# Tuning a two-helix minibinder for an HxlR-type protein

The target, an HxlR-type helix-turn-helix domain protein from Flavobacteriaceae: MFILKNVDIQYFSICQYCLFLQSKKLLMKENNENKYTEIQSVLDAIEVIGGKWKFPIIYSLCDHTKRFKELENELKGISPKALSNALKDLEMNGLIHREVFPTVPVTVEYSLTPYGKDLKPVLSALQEWGKKHREKIVESCKEKN

The starting design, a 71-residue minibinder: SKREIERVLELKDIVLEKYATINKKILEEGKKNGESVDETLSKLERVFKIFSRIGRRLFSIYTKLKDELNQ

Predicted complex (target, then binder):
Amino acid sequence: MFILKNVDIQYFSICQYCLFLQSKKLLMKENNENKYTEIQSVLDAIEVIGGKWKFPIIYSLCDHTKRFKELENELKGISPKALSNALKDLEMNGLIHREVFPTVPVTVEYSLTPYGKDLKPVLSALQEWGKKHREKIVESCKEKN
Amino acid sequence: SKREIERVLELKDIVLEKYATINKKILEEGKKNGESVDETLSKLERVFKIFSRIGRRLFSIYTKLKDELNQ
Repeated sequence: MFILKNVDIQYFSICQYCLFLQSKKLLMKENNENKYTEIQSVLDAIEVIGGKWKFPIIYSLCDHTKRFKELENELKGISPKALSNALKDLEMNGLIHREVFPTVPVTVEYSLTPYGKDLKPVLSALQEWGKKHREKIVESCKEKN
Repeated sequence: SKREIERVLELKDIVLEKYATINKKILEEGKKNGESVDETLSKLERVFKIFSRIGRRLFSIYTKLKDELNQ
């Protein structure tokens, strides 16, 4: 069991998720259920980074720090509420850093953490597969003409 | 205020402790009652989602208070 005292609030989601994984591990060990570990790793990743906007946000932050409005403009069709919620989730999971500067008016910037940057190979693989899938759909549409 | 931020941080610790306790109870009750792995796992997942929503609210309140302090 993790020691829970003095946990920084930005690590709340990480600590909660670690406790969840601990509980699952104990459950599987006591029942000799080894078969599910590989698919559970995929499900664990989806739990953290799943949804429509989290990977697009990470992609947008790959090159440099951005402000809320810059992200909103780059991510066509995202509502301010959806962007705010996705940013909070990413921050709570330690994937991005939110910095507040004492300017007039106050400036807020978002950047990838070192942990968030570890997702770059995953993003590249997802992008590559997405391109292949789109090509397959387009070829299917040509056959129907 | 700083006092309000400190209270949110204290509540965060209480919420994590309660979450850990509930997980332990779910595992113990599942073993005692002879529950299937799937049944117990489902309970762990539901509680995880509930506490994730609570954590999101705490983080939002914390962020708002921090932003107000910096103005």

The site centred on a target helix running through I9, F12, Q16, F20, S23 and L27, with further contacts at E47 and from K88 to R98. Both binder helices lay against it. Every structure and outcome here is a prediction, untested by experiment. Each step mutated the best design so far, called the reference.

## The middle of the interface and its charged edges

Step 1 changed L to I at position 16 and A to K at position 20. The leucine had packed against the target's V7, F12, C15 and Q16, and the alanine against its L19. The variant was less likely to bind, by the model, and could not be placed with confidence. Either branching near the backbone or a charge beside a greasy patch may have been responsible.

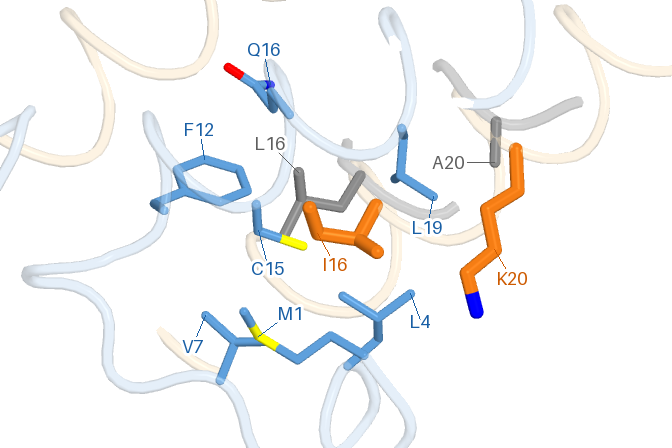
L16I and A20K near the target's V7, F12, C15, Q16 and L19, with old side chains in gray, new ones in orange and target residues in blue. The close-ups each come from a single predicted structure, whose polar contacts are dashed; some don't hold up in repeat predictions, and the text doesn't count them.

Step 2 swapped R for K at position 56, where arginine formed a salt bridge with the target's D89 and touched M92. The score hardly moved, and the reference stayed. Lysine kept both contacts, so either positive side chain seemed adequate.

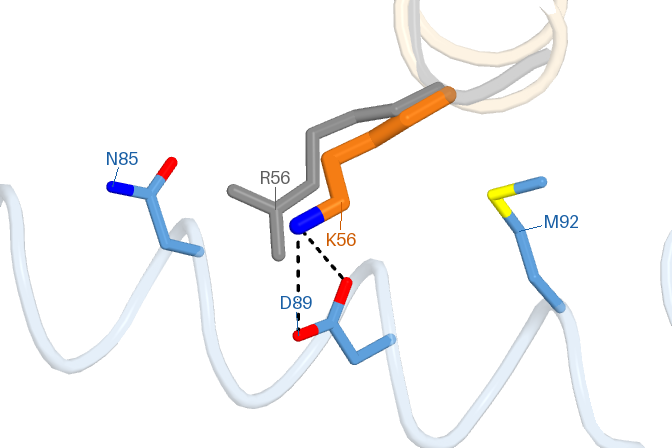
R56K with the target's N85, D89 and M92.

Step 3 combined Y to Q at position 19 with F to Y at position 48. The old tyrosine had rested on the target's Q16 and L19. The phenylalanine had packed against its Q16, Y17, F20 and E47, with a backbone hydrogen bond to Q16.

This design was expected to be a stronger binder and became the reference. Binder Q19 hydrogen-bonded to both the side chain and backbone of target Q16, while Y48 kept the ring's packing and added a hydrogen bond to E47. The backbone bond to Q16 now came from binder F51, and S52 lost its own bond to that residue. Matching polar groups without giving up packing probably helped, though the credit belonged to the pair.

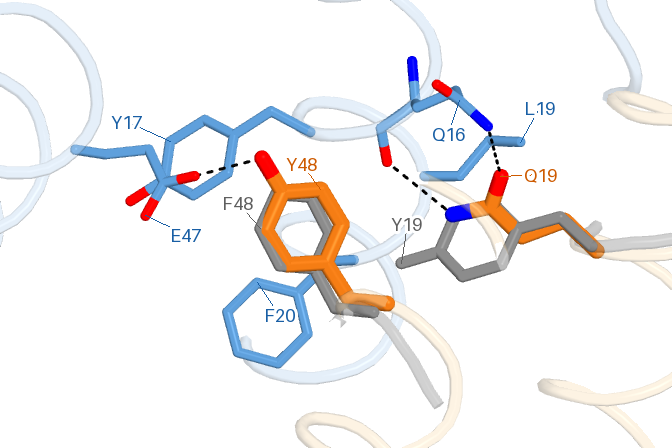
Y19Q and F48Y among the target's Q16, Y17, L19, F20 and E47.

Step 4 tried K to R at position 31 and F to W at position 51. The lysine had paired with target E30, and the phenylalanine had made that backbone bond to Q16. Predicted binding was essentially unchanged, so neither was kept. Both interactions survived, as might be expected when one needs a positive charge and the other only a backbone.

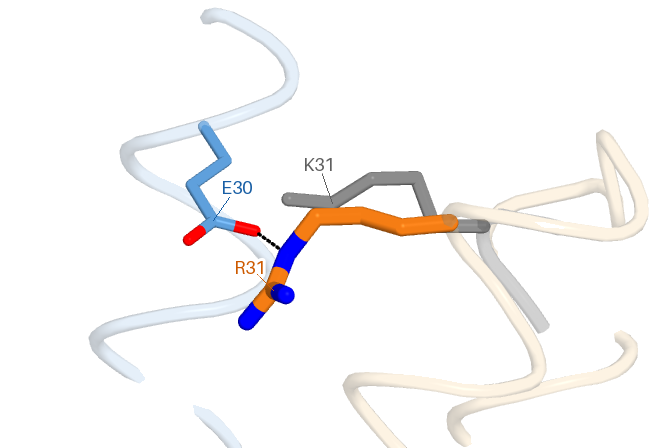
K31R beside the target's E30.

## Packing along the central target helix

In step 5, the mutations were L to F at position 27 and L to M at position 41. The first leucine had touched the target's S23 and L27, the second its F20 and K24. By the score, the result was far inferior. F27 lay against target L26, L27 and E30 instead, and M41 left F20 for target L27. Both side chains had shifted toward the end of the helix, perhaps loosening the fit around F20 and S23.

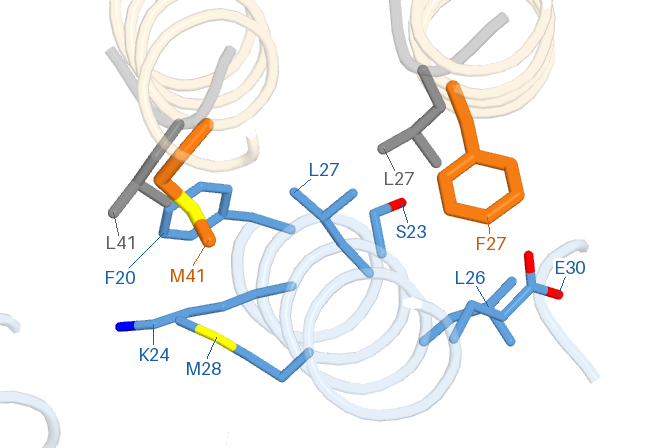
L27F and L41M along the target's F20, S23, K24, L26, L27 and E30.

Step 6 changed L to A at position 16 and F to I at position 59. The leucine had covered target V7, F12, C15 and Q16, and the ring had spanned I9, E91 and M92. The model rated this variant less likely to bind. A16 reached only F12, I59 only I9, and binder Y48 lost hold of E47. Shrinking both side chains plausibly left the interface underfilled.

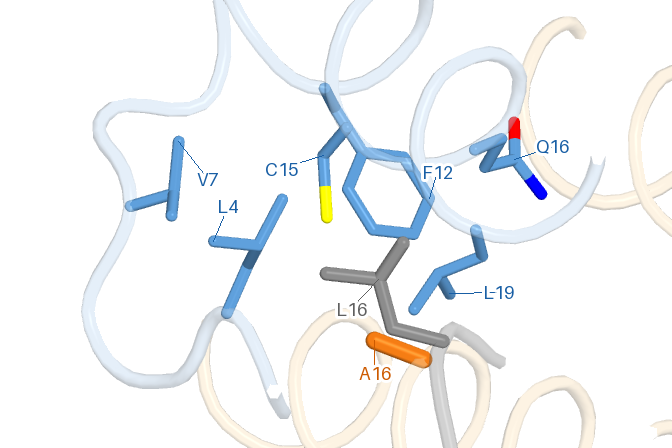
L16A with the target's V7, F12, C15 and Q16.

Step 7 introduced L to R at position 27, which had contacted target S23 and L27, and F to Y at position 59, which had contacted I9, E91 and M92. The variant scored about level with the reference and was set aside. R27 gave up target L27 for L26 and a salt bridge with E30, while Y59 kept the ring's contacts and hydrogen-bonded to E91. New polar contacts brought no net gain, possibly because they competed with water.

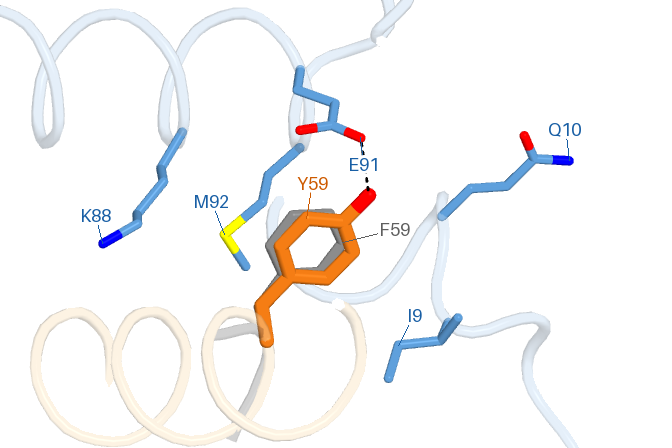
F59Y near the target's I9, K88, E91 and M92.

Step 8 paired Q to N at position 19 with T to W at position 40. Glutamine had been hydrogen-bonded to target Q16, and threonine had leaned on target L27. A much weaker binder was predicted, with no reliable binding geometry. The shorter asparagine may have fallen short of Q16, or the bulky tryptophan may not have fitted.

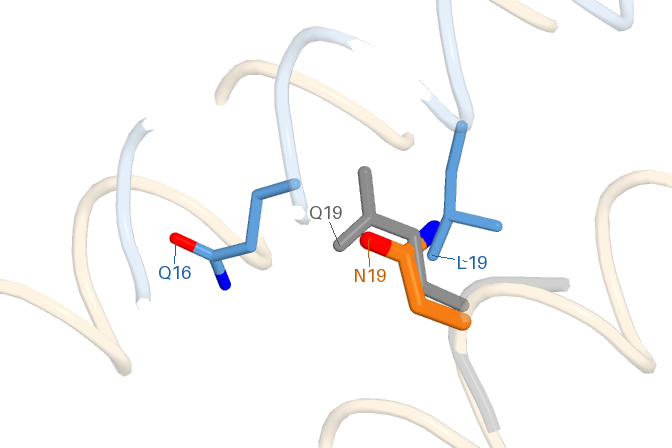
Q19N beside the target's Q16 and L19.

For step 9, L went to H at position 16 and V to T at position 37. The leucine had sat among target V7, F12, C15 and Q16, the valine against target L27, M28 and N31. Binding became far less likely, by the model, which found no convincing placement. Both mutations put polar atoms into largely nonpolar contacts, a plausible cost in either spot.

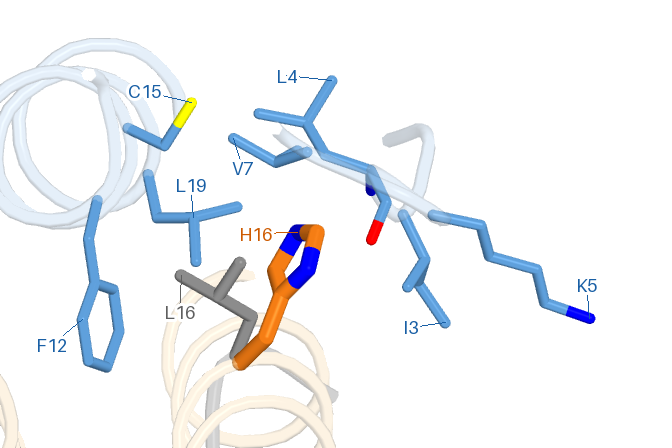
L16H, with the variant laid onto the earlier design's pose, near the target's L4, V7, F12, C15 and L19.

Step 10 changed L to K at position 41 and L to I at position 44. Both leucines had packed on target F20, the first also touching K24 and the second S23. The outcome was greatly inferior by the score. I44 retained its contacts, but K41 left F20 and lay against K24 and M28. Lost packing and neighbouring positive charges made lysine the likelier culprit, although it was not tested alone.

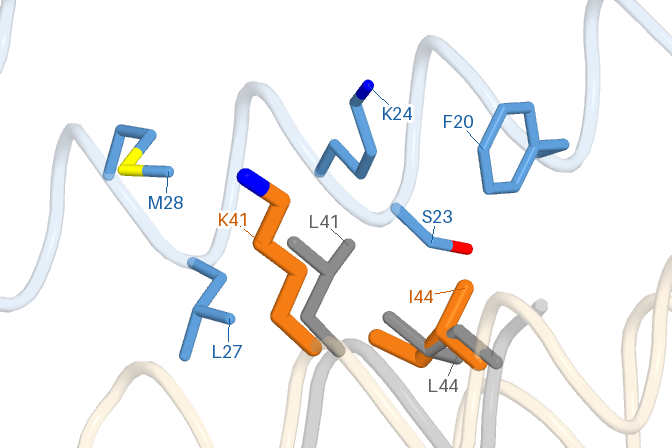
L41K and L44I with the target's F20, S23, K24 and M28.

## The ends of the target chain and the patch around M92

Step 11 brought A to I at position 20 and N to F at position 70. Alanine had touched target L19, while asparagine had no consistent partner. The pair was superior by the score and went into the reference. I20 reached target L4 as well as L19, and F70 settled against V100, F101 and P102. Each covered additional hydrophobic surface, so either or both could have produced the gain.

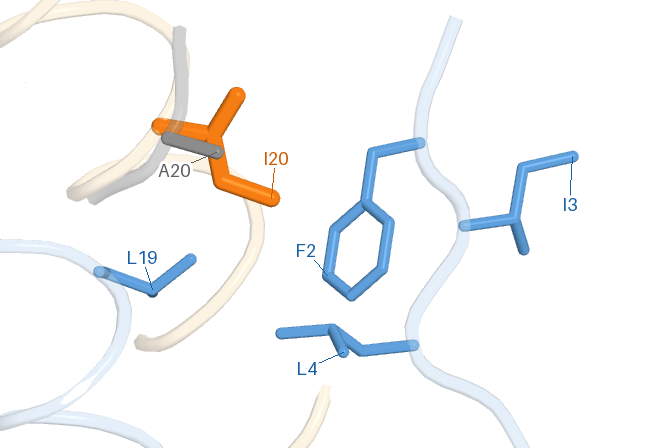
A20I near the target's F2, I3, L4 and L19.

Step 12 made a single mutation, F to I at position 59, where the ring now touched target I9, K88, E91 and M92. The design was expected to bind more weakly. Isoleucine contacted only F12, and the hydrogen bonds from binder Y48 to E47 and from S60 to K88 disappeared. Given the tolerance of tyrosine in step 7, an aromatic ring's reach seemed to matter here.

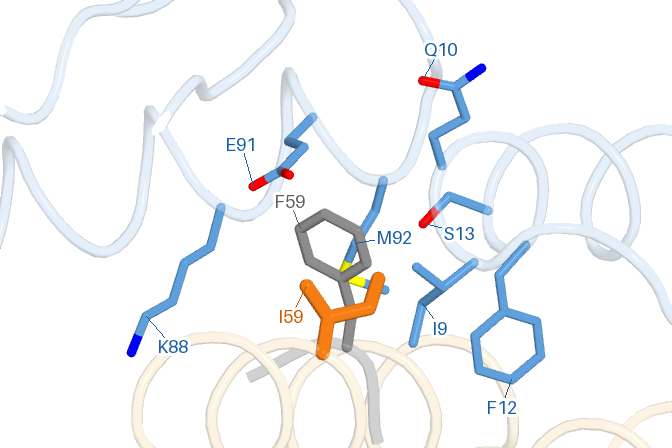
F59I among the target's I9, F12, K88, E91 and M92.

Step 13 combined L to K at position 41, which had packed on target F20 and K24, with F to N at position 51, whose backbone had bonded to Q16. The model judged binding much less likely and gave no dependable arrangement for the complex. This added to the suspicion of lysine at 41, though removing the ring at 51 could also have disturbed the binder.

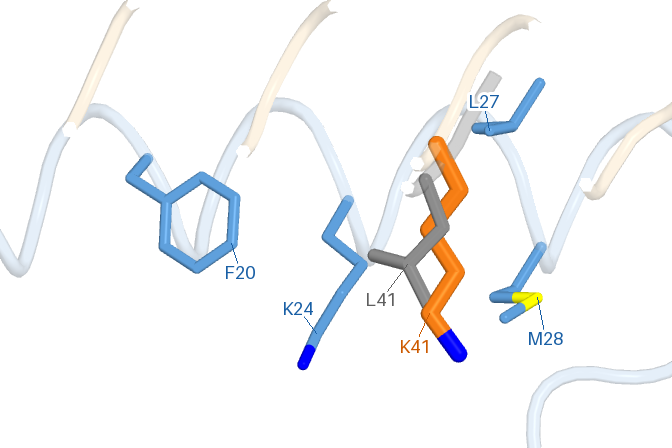
L41K near the target's F20, K24, L27 and M28.

Step 14 changed F to V at position 70, where the ring had lain against target V100, F101 and P102. The score was much the same, and the reference kept phenylalanine. Valine still touched V100 and P102, suggesting that the F101 contact was dispensable.

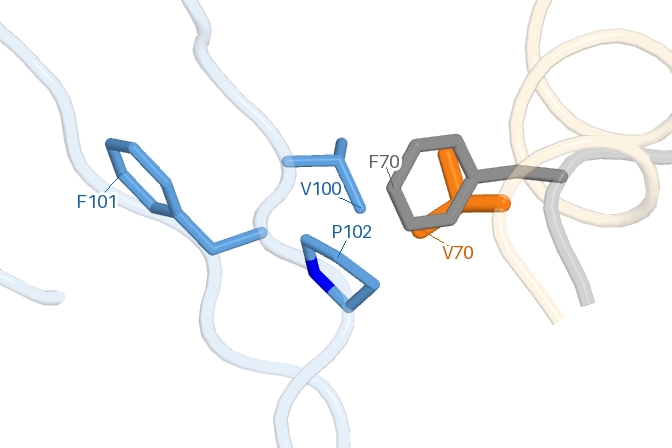
F70V beside the target's V100, F101 and P102.

## Around the target's F20, Q16 and E47

Step 15 made two mutations, V to F at position 8 and L to F at position 41. Valine had no regular target contact, and leucine had touched F20 and K24. Expected binding was far weaker. F8 merely grazed target I9, binder L9 lost its contact there, and F41 kept both of the leucine's partners. These small changes did not explain so large a drop.

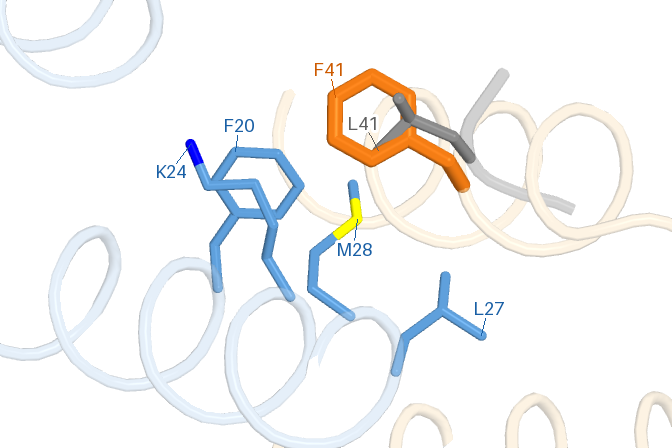
L41F with the target's F20, K24, L27 and M28.

Step 16 changed only L to F at position 44, a contact for target F20 and S23. It came out inferior by the score. The ring kept both partners and added target L27, but binder L41 came away from F20 and binder L27 from S23. The extra bulk apparently displaced its neighbours.

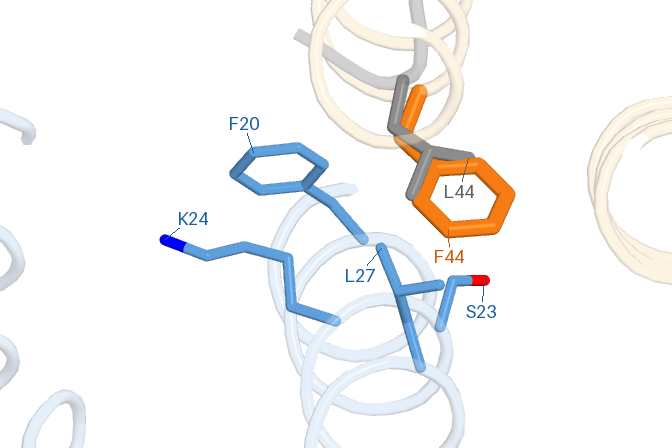
L44F against the target's F20, S23, K24 and L27.

Step 17 changed Q to Y at position 19 and Y to F at position 48, restoring the starting residues. The glutamine had hydrogen-bonded to target Q16 and the tyrosine to E47. This variant was far less likely to bind, by the model. Those side-chain bonds vanished, as did the one from binder N23 to target S23, and the return of S52's bond to Q16 evidently did not compensate. The result supported the pair from step 3 without separating its members.

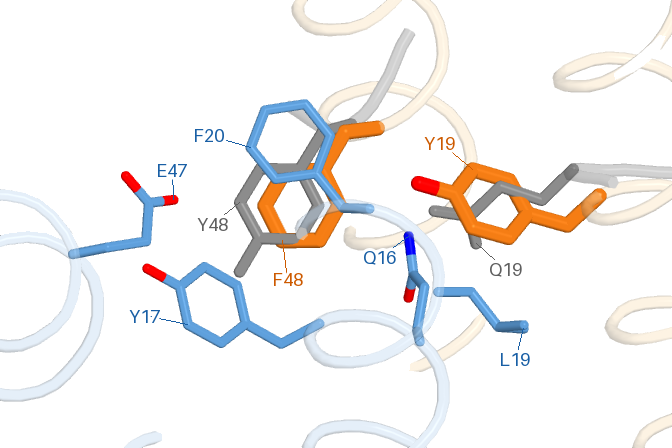
Q19Y and Y48F among the target's Q16, Y17, L19, F20 and E47.

Step 18 changed S to K at position 52, where serine only brushed target Q16. A stronger binder was predicted, and it became the reference. Lysine formed a salt bridge with target E47, which remained hydrogen-bonded to binder Y48. Made alone, this mutation earned the credit, probably by bringing a positive charge to an acid that serine was too short to reach.

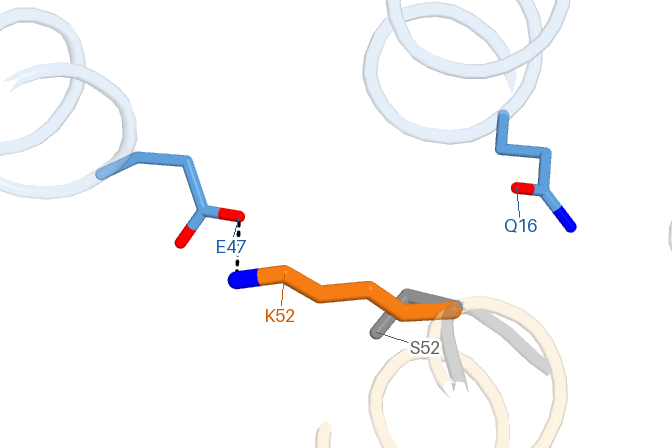
S52K with the target's Q16 and E47.

## The whole interface

The best design overall came from step 18 and carried Y19Q, A20I, F48Y, S52K and N70F. It was far superior to the start by the score, and its interface was modelled with confidence.

Its sequence: SKREIERVLELKDIVLEKQITINKKILEEGKKNGESVDETLSKLERVYKIFKRIGRRLFSIYTKLKDELFQ

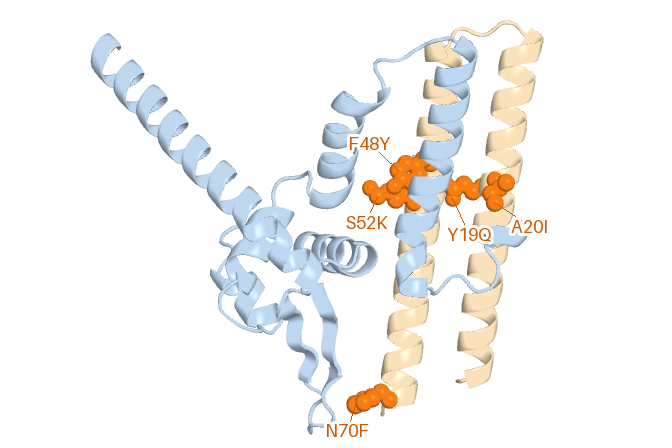
The final complex, with the target in pale blue, the binder in pale orange and side chains that differ from the start as orange spheres.

The predictions favored a closely fitted hydrophobic core, with binder leucines at 16, against target V7 and F12, and at 41 and 44, against F20. Every variant that replaced one of these fared worse, although only L44F was tested alone. Position 59 suited an aromatic ring spanning target I9, E91 and M92. Hydrophobic residues at 20 and 70 were favored together, reaching target L4 and the V100 to P102 patch, with valine about as good as phenylalanine at 70.

Among polar contacts, the model preferred binder Q19 for target Q16 together with Y48 for E47, plus K52 for that same acid. Lysine and arginine appeared interchangeable at 31 and 56, facing target E30 and D89. The changes to avoid, on these predictions, were extra bulk or charge near target F20, small or polar residues at binder position 16, and loss of the ring at 59.